Engineer: The target is an SCP2 domain-containing protein from the TACK group of archaea, possibly just one domain of it, and the binder is a 65-residue minibinder.

Target sequence: MSSFEALDGIVKKVQSNPGLLQEFRKFSGKIFQFSLKEGDAFHLSIGPDGTPMLERGNHQSPSATITASDSALVDILTGKADAVQSFFMGKVKVSGDLMSVQGLVNLLKKIR

Starting binder: NNLSPAEKEREFMRQLTKDAYPKAQEDHAMYKRLFQESGEKEYEDKVKEKEKLLKILERWKPALS

In silico complex, binder last:
């Protein structure tokens, strides 16, 4: 299972759950770019109503960029690794809006 | 909030470190117990991982006070 597939599964859960959708409203307008060390890229855009949309490729102006290997992201998204600990260990690099990225991480913990 | 972007980042890192340290200590203690009970190399590797993490977080220790 790739990190894109893992994140897409979470996104679909959010889209089908009004309570989770409401929690995502605090990220309205945010764009979270994922840049994999293997070269793949995708981004998570949060709409005005909180709806998350996952798309392949690079966004022109992301709010934050998360850089990691595919496996490091899968471990975080599936709960095998702690995101903050992975960040301090250097397995994940974050640039841009760090506060929004941590907010996203905290919310994703509730979902998976 | 009148903090510059650099000041916000430093404050964020300080708080993130402060919040992360207790959990890293918990995980370290847990894996140490699991290794002591089982002798399994997987738990020993986890203990070593958490020891490295704690050393990294301790470099931020003045910011934890």
């Amino acid at each position: 299972m790739s990190s894109f597939e893992a994140l897409d599964g979470i996104v679909k859960k959010v889209q089908s759950n009004p309570g989770l959708l409401q929690e995502f409203r605090k990220f309205s307008g945010k764009i979270f770019q994922f840049s994999l060390k293997e070269g793949d890229a995708f981004h998570l855009s949060i709409g005005p109503d909180g709806t998350p949309m996952l798309e392949r490729g690079n966004h022109q102006s992301p709010s934050a960029t998360i850089t990691a290997s595919d496996s490091a992201l899968v471990d975080i998204l599936t709960g095998k690794a702690d995101a903050v600990q992975s960040f301090f260990m250097g397995k994940v690099k974050v640039s841009g809006d760090l506060m929004s990225v941590q907010g996203l991480v905290n919310l994703l913990k509730k979902i998976r | 909030n009148n903090l510059s972007p650099a000041e916000k980042e430093r404050e964020f890192m300080r708080q993130l470190t402060k919040d992360a340290y207790p959990k890293a200590q918990e995980d370290h203690a847990m894996y140490k117990r699991l290794f002591q009970e089982s002798g399994e190399k997987e738990y020993e590797d986890k203990v070593k991982e958490k020891e490295k993490l704690l050393k990294i977080l301790e470099r931020w220790k003045p910011a934890l006070s």

What is the site like?

Analyst: It is largely a greasy helical surface made of the target's Val84, Phe87, Phe88, Met89, Leu98 and Met99, with polar Gln85 and Gln102, and Asp82 and Lys91 in loops. The binder meets it with two helices. Every structure and binding outcome here is a computer prediction, not a measurement.

Engineer: Is the binder substitution Lys23→Ile predicted to strengthen or weaken binding?

Analyst: It is predicted to weaken it. In helix 1, Lys23 grazes the target's Asp82 and Gln85, while isoleucine only brushes Gln85. Losing a positive charge near Asp82 may be the cost. The starting design remains the current lead.

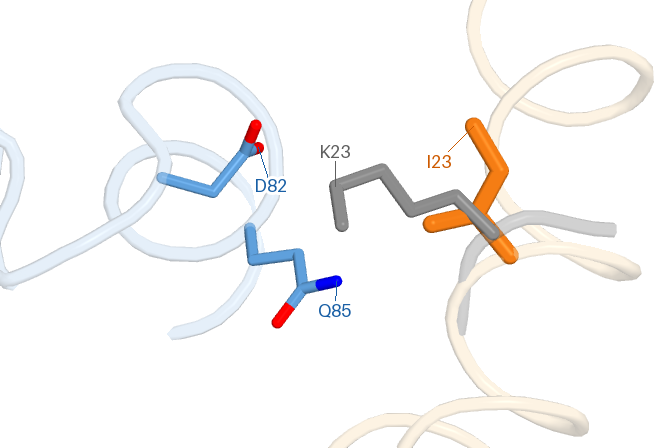
Lys23→Ile beside the target's Asp82 and Gln85, with the old side chain gray, the new one orange and target residues blue. These views use one predicted model apiece and draw its polar contacts as dashes; a bond that most other predictions lack is treated as absent in the text.

Engineer: Would Leu16→Asn be worth keeping?

Analyst: No, predicted binding declines. Leu16, in helix 1, rests against the target's Val84, Phe87 and Phe88. Asparagine keeps Phe88 and hydrogen-bonds to the target's Gln102, and the binder's Phe12 picks up Phe87, but that apparently cannot replace leucine's hydrophobic cover.

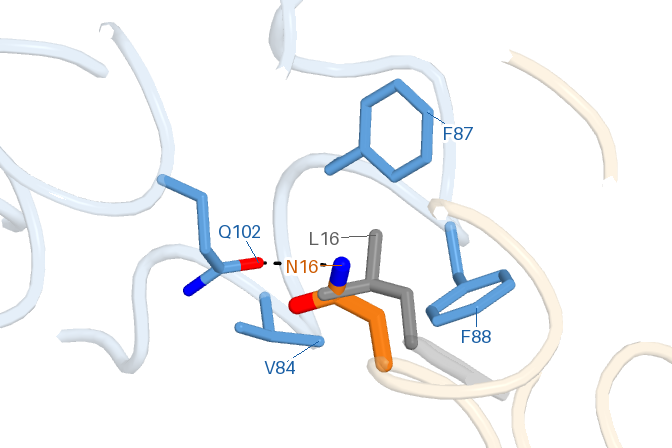
Leu16→Asn with the target's Val84, Phe87, Phe88 and Gln102.

Engineer: Would you expect Asp19→Asn/Lys46→Gln to loosen the binder's hold?

Analyst: No, the modelled hold tightens, and this mutant becomes the current lead. Position 19 in helix 1 and position 46 in helix 2 each trade a charge for a neutral amide. Neither engages the target consistently, before or after, so contacts don't explain the gain, and neither substitution can be credited alone.

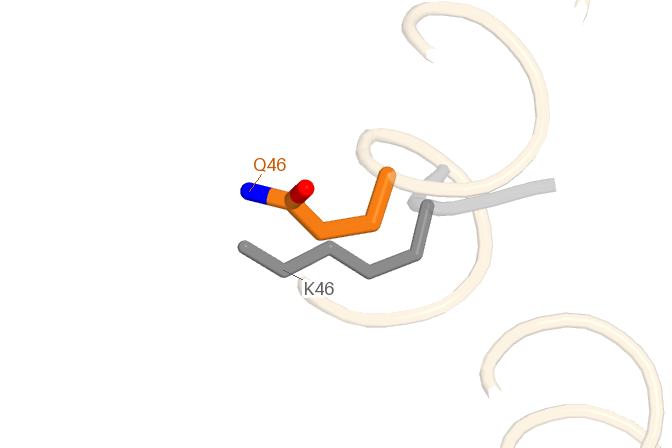
Lys46→Gln, with no target residue close enough to show.

Engineer: Does Lys8→Ile strengthen or weaken predicted binding?

Analyst: It weakens predicted binding, so Lys8 stays. Neither side chain at this helix 1 position has lasting contact with the target, leaving the cause unclear.

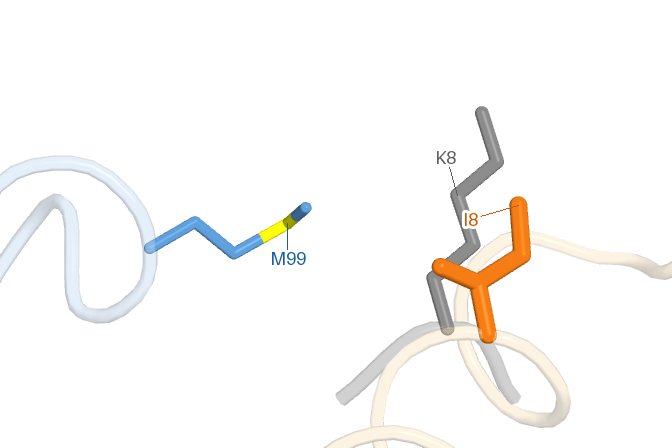
Lys8→Ile near the target's Met99.

Engineer: Is Ala24→Leu/Leu53→Ser a pair to keep?

Analyst: No, predicted binding falls sharply, and the mutant has no reliable placement on the target. In the current lead, Ala24 in helix 1 just reaches the target's Gln85, and Leu53 in helix 2 lies against Gln85 and Met89. Leucine could crowd the first spot and serine could leave the second underfilled, but the effects can't be separated.

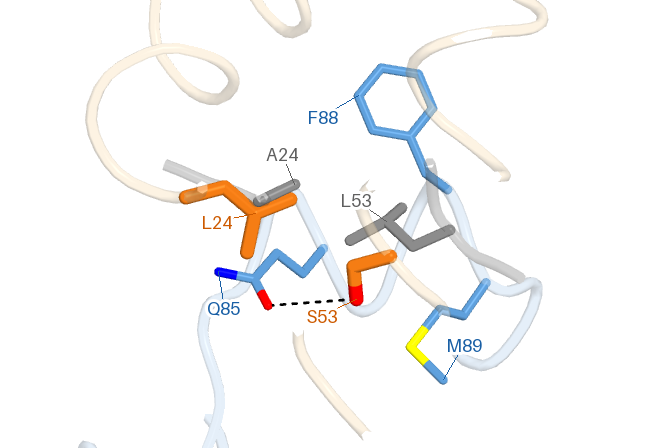
Ala24→Leu/Leu53→Ser with the target's Gln85, Phe88 and Met89.

Engineer: Should Pro22→Ala loosen the hold?

Analyst: No, it is predicted to tighten it, and joins the current lead. Position 22 stays off the target, and elsewhere the binder's Leu16 actually loses the target's Phe87, while its Ile56 loses Phe88. The benefit may be internal: proline disrupts backbone hydrogen bonding, and alanine should suit helix 1 better.

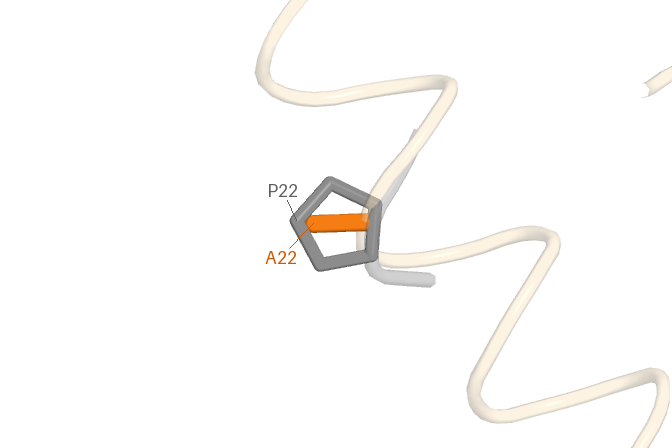
Pro22→Ala, with no target residue within drawing range.

Engineer: Which way does Leu57→Ala move binding?

Analyst: It is predicted to weaken it greatly. Leu57, in helix 2, sits against the ring of the target's Phe88. With alanine no trustworthy complex emerges, perhaps because a methyl group cannot supply the same fit.

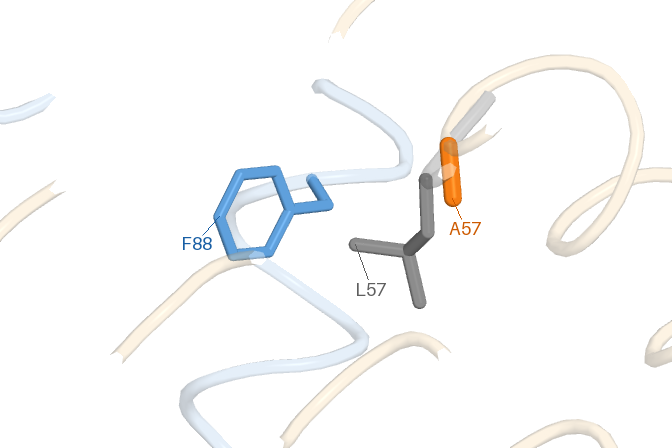
Leu57→Ala beside the target's Phe88.

Engineer: Would Leu57→Met be worth adopting?

Analyst: No, computed binding drops steeply. Methionine still meets the target's Phe88, and the binder's Met13 and Leu16 gain Phe87, but its Trp60 loses Phe88. Being hydrophobic seems insufficient here; leucine's branched shape probably matters.

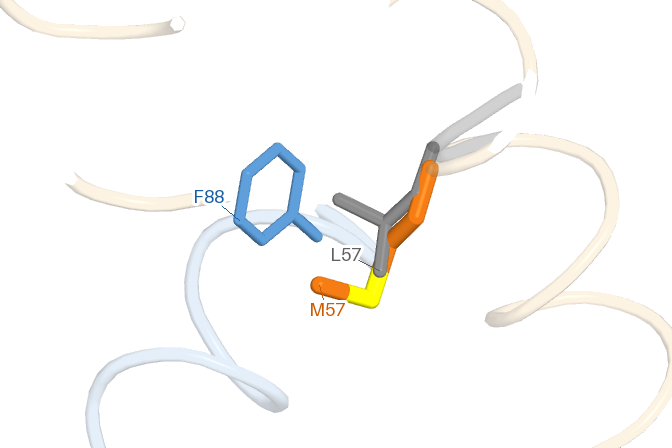
Leu57→Met beside the target's Phe88.

Engineer: Do you expect Phe12→Gln to loosen the hold?

Analyst: Yes, the predicted hold is far looser. Phe12, in helix 1, spreads across the target's Leu98, Met99 and Gln102. Glutamine retains Met99 and hydrogen-bonds to Gln102 but gives up Leu98. A broad nonpolar face probably suits this patch better than an amide.

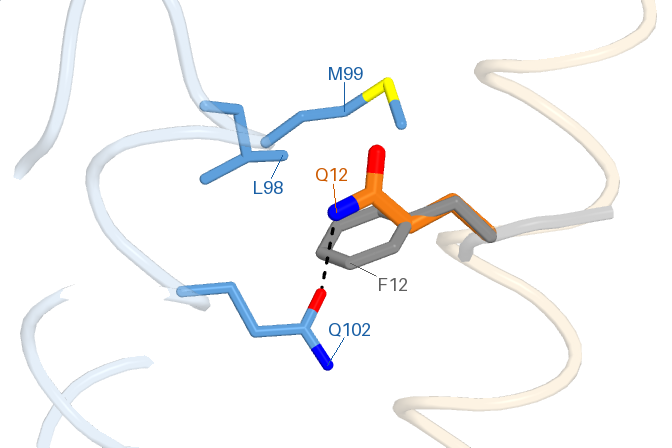
Phe12→Gln with the target's Leu98, Met99 and Gln102.

Engineer: Is binding predicted to be stronger or weaker with Ile56→Leu?

Analyst: Predicted binding is weaker, so Ile56 stays. Both isomers lean on the target's Met89 from helix 2. The contacts offer no explanation, though moving the branch point may alter the fit.

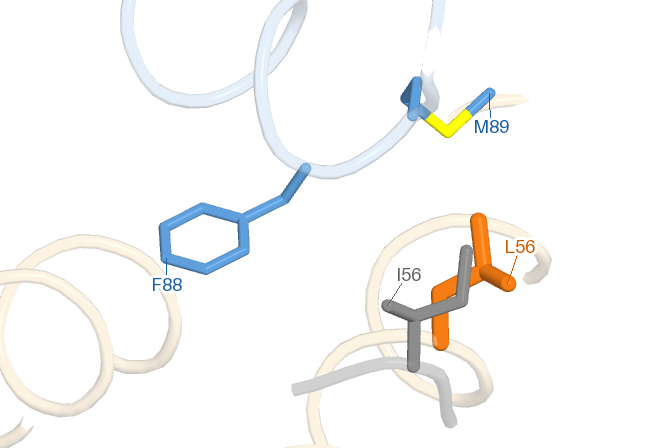
Ile56→Leu with the target's Phe88 and Met89.

Engineer: Does Ala20→Leu earn a place?

Analyst: No, modelled binding is much poorer. Ala20, in helix 1, nestles against the target's Phe88, and leucine reaches Val84 and Gln85 as well. The binder's Met13 gains Leu98, and its Glu49 gains a hydrogen bond to Gln85 while its Asp27 loses one. The extra bulk likely pushes a close-fitting interface out of position.

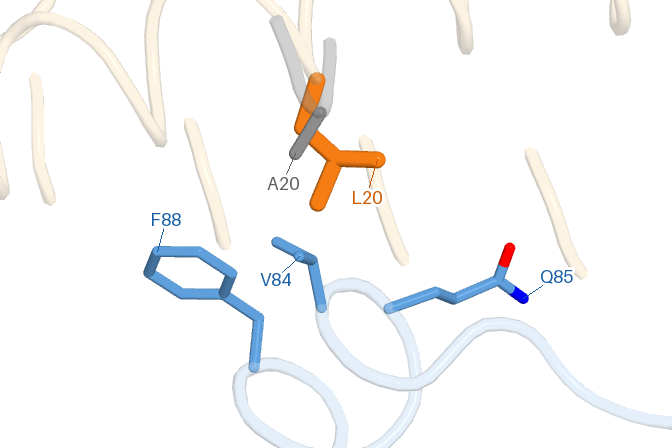
Ala20→Leu with the target's Val84, Gln85 and Phe88.

Engineer: Would Met13→Arg/Leu57→Asn loosen the hold?

Analyst: Yes, the prediction is a severe loosening, with no dependable bound arrangement. Met13 in helix 1 and Leu57 in helix 2 both cover the target's Phe88, which charged and polar groups probably suit poorly. Since other changes to Leu57 are very costly by themselves, this says little about Met13.

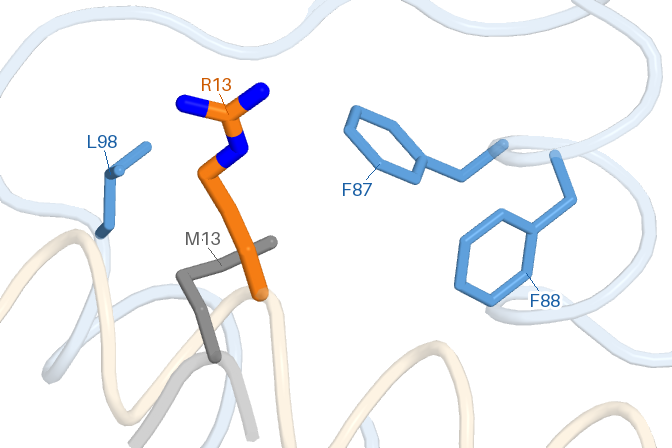
Met13→Arg with the target's Phe87, Phe88 and Leu98.

Engineer: Does Ile56→Pro strengthen or weaken binding?

Analyst: It is predicted to weaken it drastically, and the binder's position becomes uncertain. Proline removes the isoleucine side chain that meets the target's Met89, and may also kink helix 2 among its interface residues.

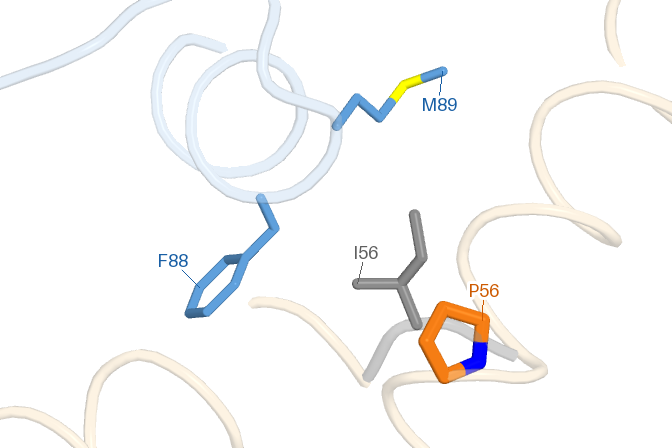
Ile56→Pro with the target's Phe88 and Met89.

Engineer: Would you keep Leu53→Ile/Ile56→Val?

Analyst: No, expected binding declines heavily. Ile53 still touches the target's Gln85 and Met89, and Val56 adds Phe88 to Met89, but the binder's Lys52 loses Met89. These side chains, branched close to the backbone, may fit less snugly or support the helix less well. Neither can be singled out.

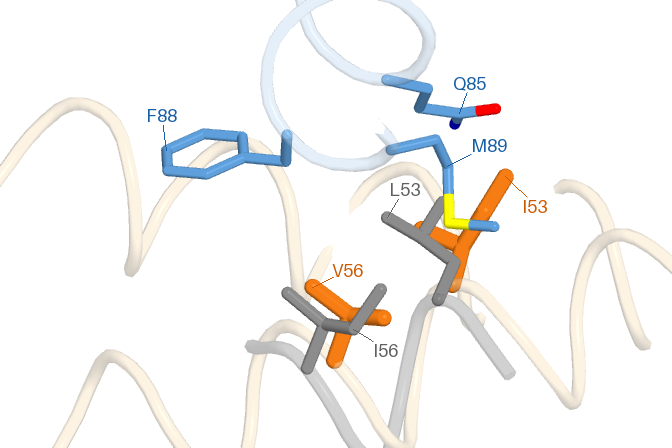
Leu53→Ile/Ile56→Val with the target's Gln85, Phe88 and Met89.

Engineer: Is Glu49→Trp likely to loosen the hold?

Analyst: No, the predicted hold is about the same, and the current lead keeps Glu49. From helix 2, glutamate forms a salt bridge with the target's Lys91, whereas tryptophan lies against Gln85 and Met89. The new packing may roughly repay the lost charge pair.

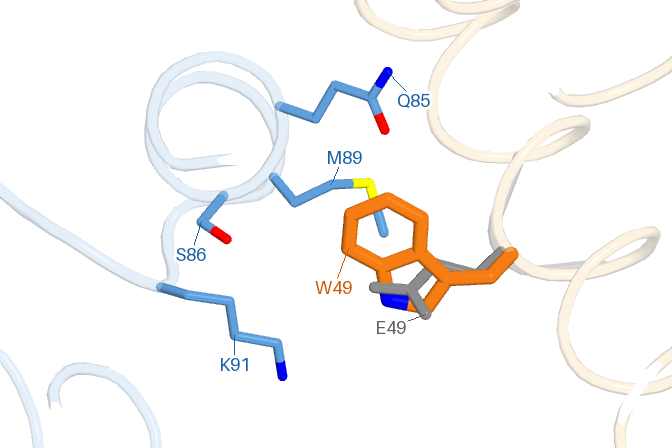
Glu49→Trp with the target's Gln85, Ser86, Met89 and Lys91.

Engineer: Does Leu53→Trp make for stronger or weaker binding?

Analyst: Far weaker, by prediction. Tryptophan keeps the target's Gln85 and Met89 and adds Phe88, while the binder's Glu9 gains Leu98 and its Met13 gains Phe87. However, the binder's Leu16 parts from Gln102, Ala20 from Phe88, and Asp27 from Gln85. The large ring seems to displace helix 1.

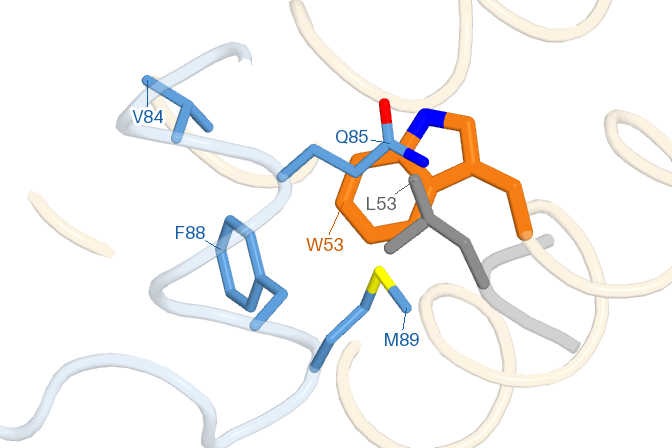
Leu53→Trp with the target's Val84, Gln85, Phe88 and Met89.

Engineer: Is Glu49→Asp/Lys50→Glu worth carrying forward?

Analyst: No, predicted binding suffers badly. In helix 2, Glu49's salt bridge to the target's Lys91 and Lys50's hydrogen bond to Gln85 both vanish, with no steady replacements. The binder's Asp27 also loses Gln85 and its Leu16 loses Gln102, though its Met13 gains Leu98. As tryptophan is tolerated at 49, I suspect the charge reversal at 50, but this pair cannot establish that.

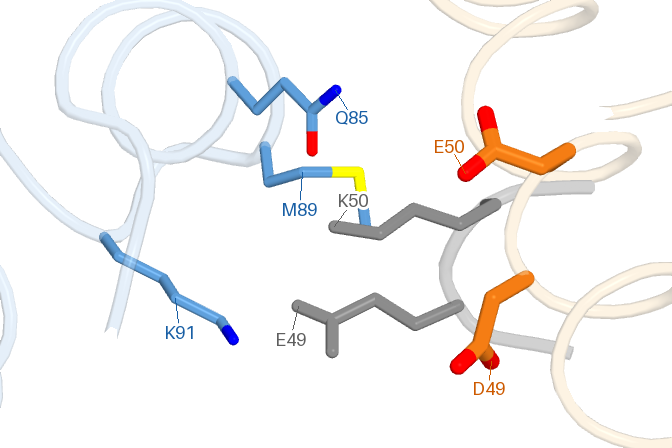
Glu49→Asp/Lys50→Glu with the target's Gln85, Met89 and Lys91.

Engineer: Would you expect a looser hold with Leu16→Gln?

Analyst: Yes, it loosens in the prediction. In the current lead, Leu16 touches the target's Val84, Phe88 and Gln102. Glutamine retains only Gln102, although the binder's Met13 gains Phe87. As with asparagine, an amide seems a poor match for this greasy spot.

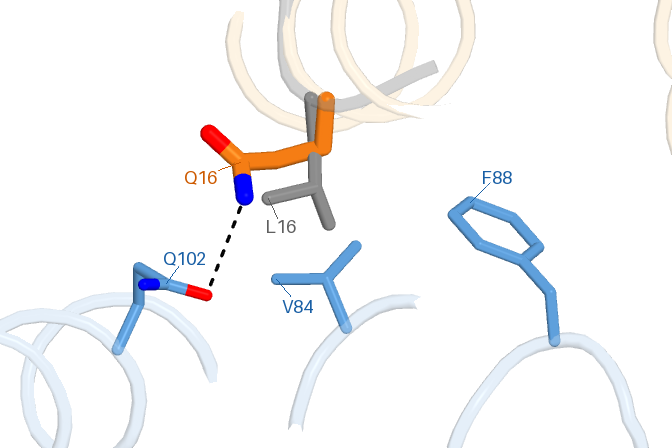
Leu16→Gln with the target's Val84, Phe88 and Gln102.

Engineer: Is Pro62→Val predicted to strengthen or weaken binding?

Analyst: It is predicted to strengthen it, and this mutant becomes the current lead. Neither residue makes sustained contact with the target. Removing proline might steady the end of helix 2, close to the binder's Trp60, which meets the target's Phe88.

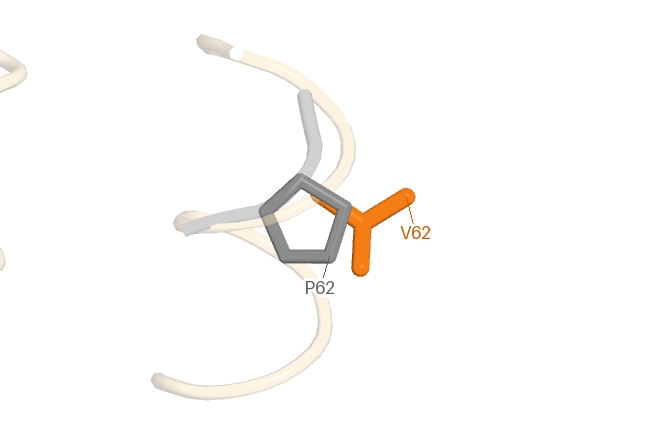
Pro62→Val, with no target residue near enough to appear.

Engineer: Which design is best overall?

Analyst: That one, carrying Asp19→Asn/Pro22→Ala/Lys46→Gln/Pro62→Val. It is predicted to bind far better than the starting design, with a confidently modelled interface.

Final binder: NNLSPAEKEREFMRQLTKNAYAKAQEDHAMYKRLFQESGEKEYEDQVKEKEKLLKILERWKVALS

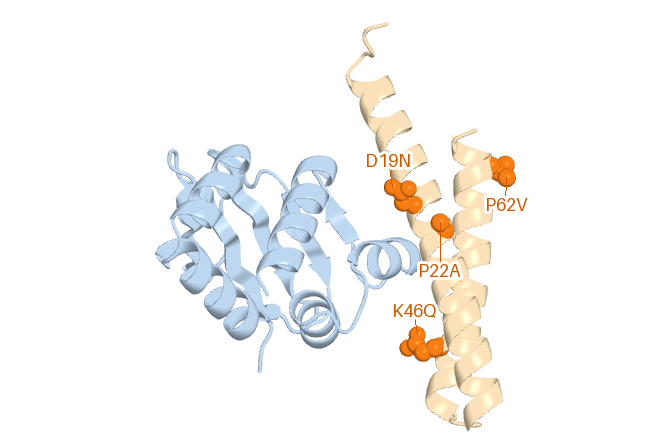
The final complex, with the target pale blue, the binder pale orange and side chains that differ from the start as orange spheres.

Engineer: So what does this target want from a binder?

Analyst: The predictions favor a closely fitted hydrophobic face around the target's Phe88, supplied by the binder's Met13, Leu16, Ala20, Leu57 and Trp60. Of these, 16 prefers leucine to amides, 20 seems to need a small side chain, and 57 prefers leucine even to methionine. Met13 and Trp60 are not tested alone. They also favor aromatic Phe12 over the target's Leu98, Met99 and Gln102, and medium-sized, branched Leu53 and Ile56 against its Met89.

At the polar edge, the favored design has Asp27 and Lys50 hydrogen-bonding to the target's Gln85, and keeps Lys23 near its Asp82. Position 49 accepts either glutamate, paired with the target's Lys91, or tryptophan.

The predictions disfavor polar groups in the hydrophobic face, extra bulk at 20 or 53, proline at 56, and isoleucine in place of Lys8 or Lys23. More contacts or a new hydrogen bond need not help. The predicted gains all come from positions without steady target contact: replacing the helical prolines at 22 and 62, and neutralizing 19 and 46 together.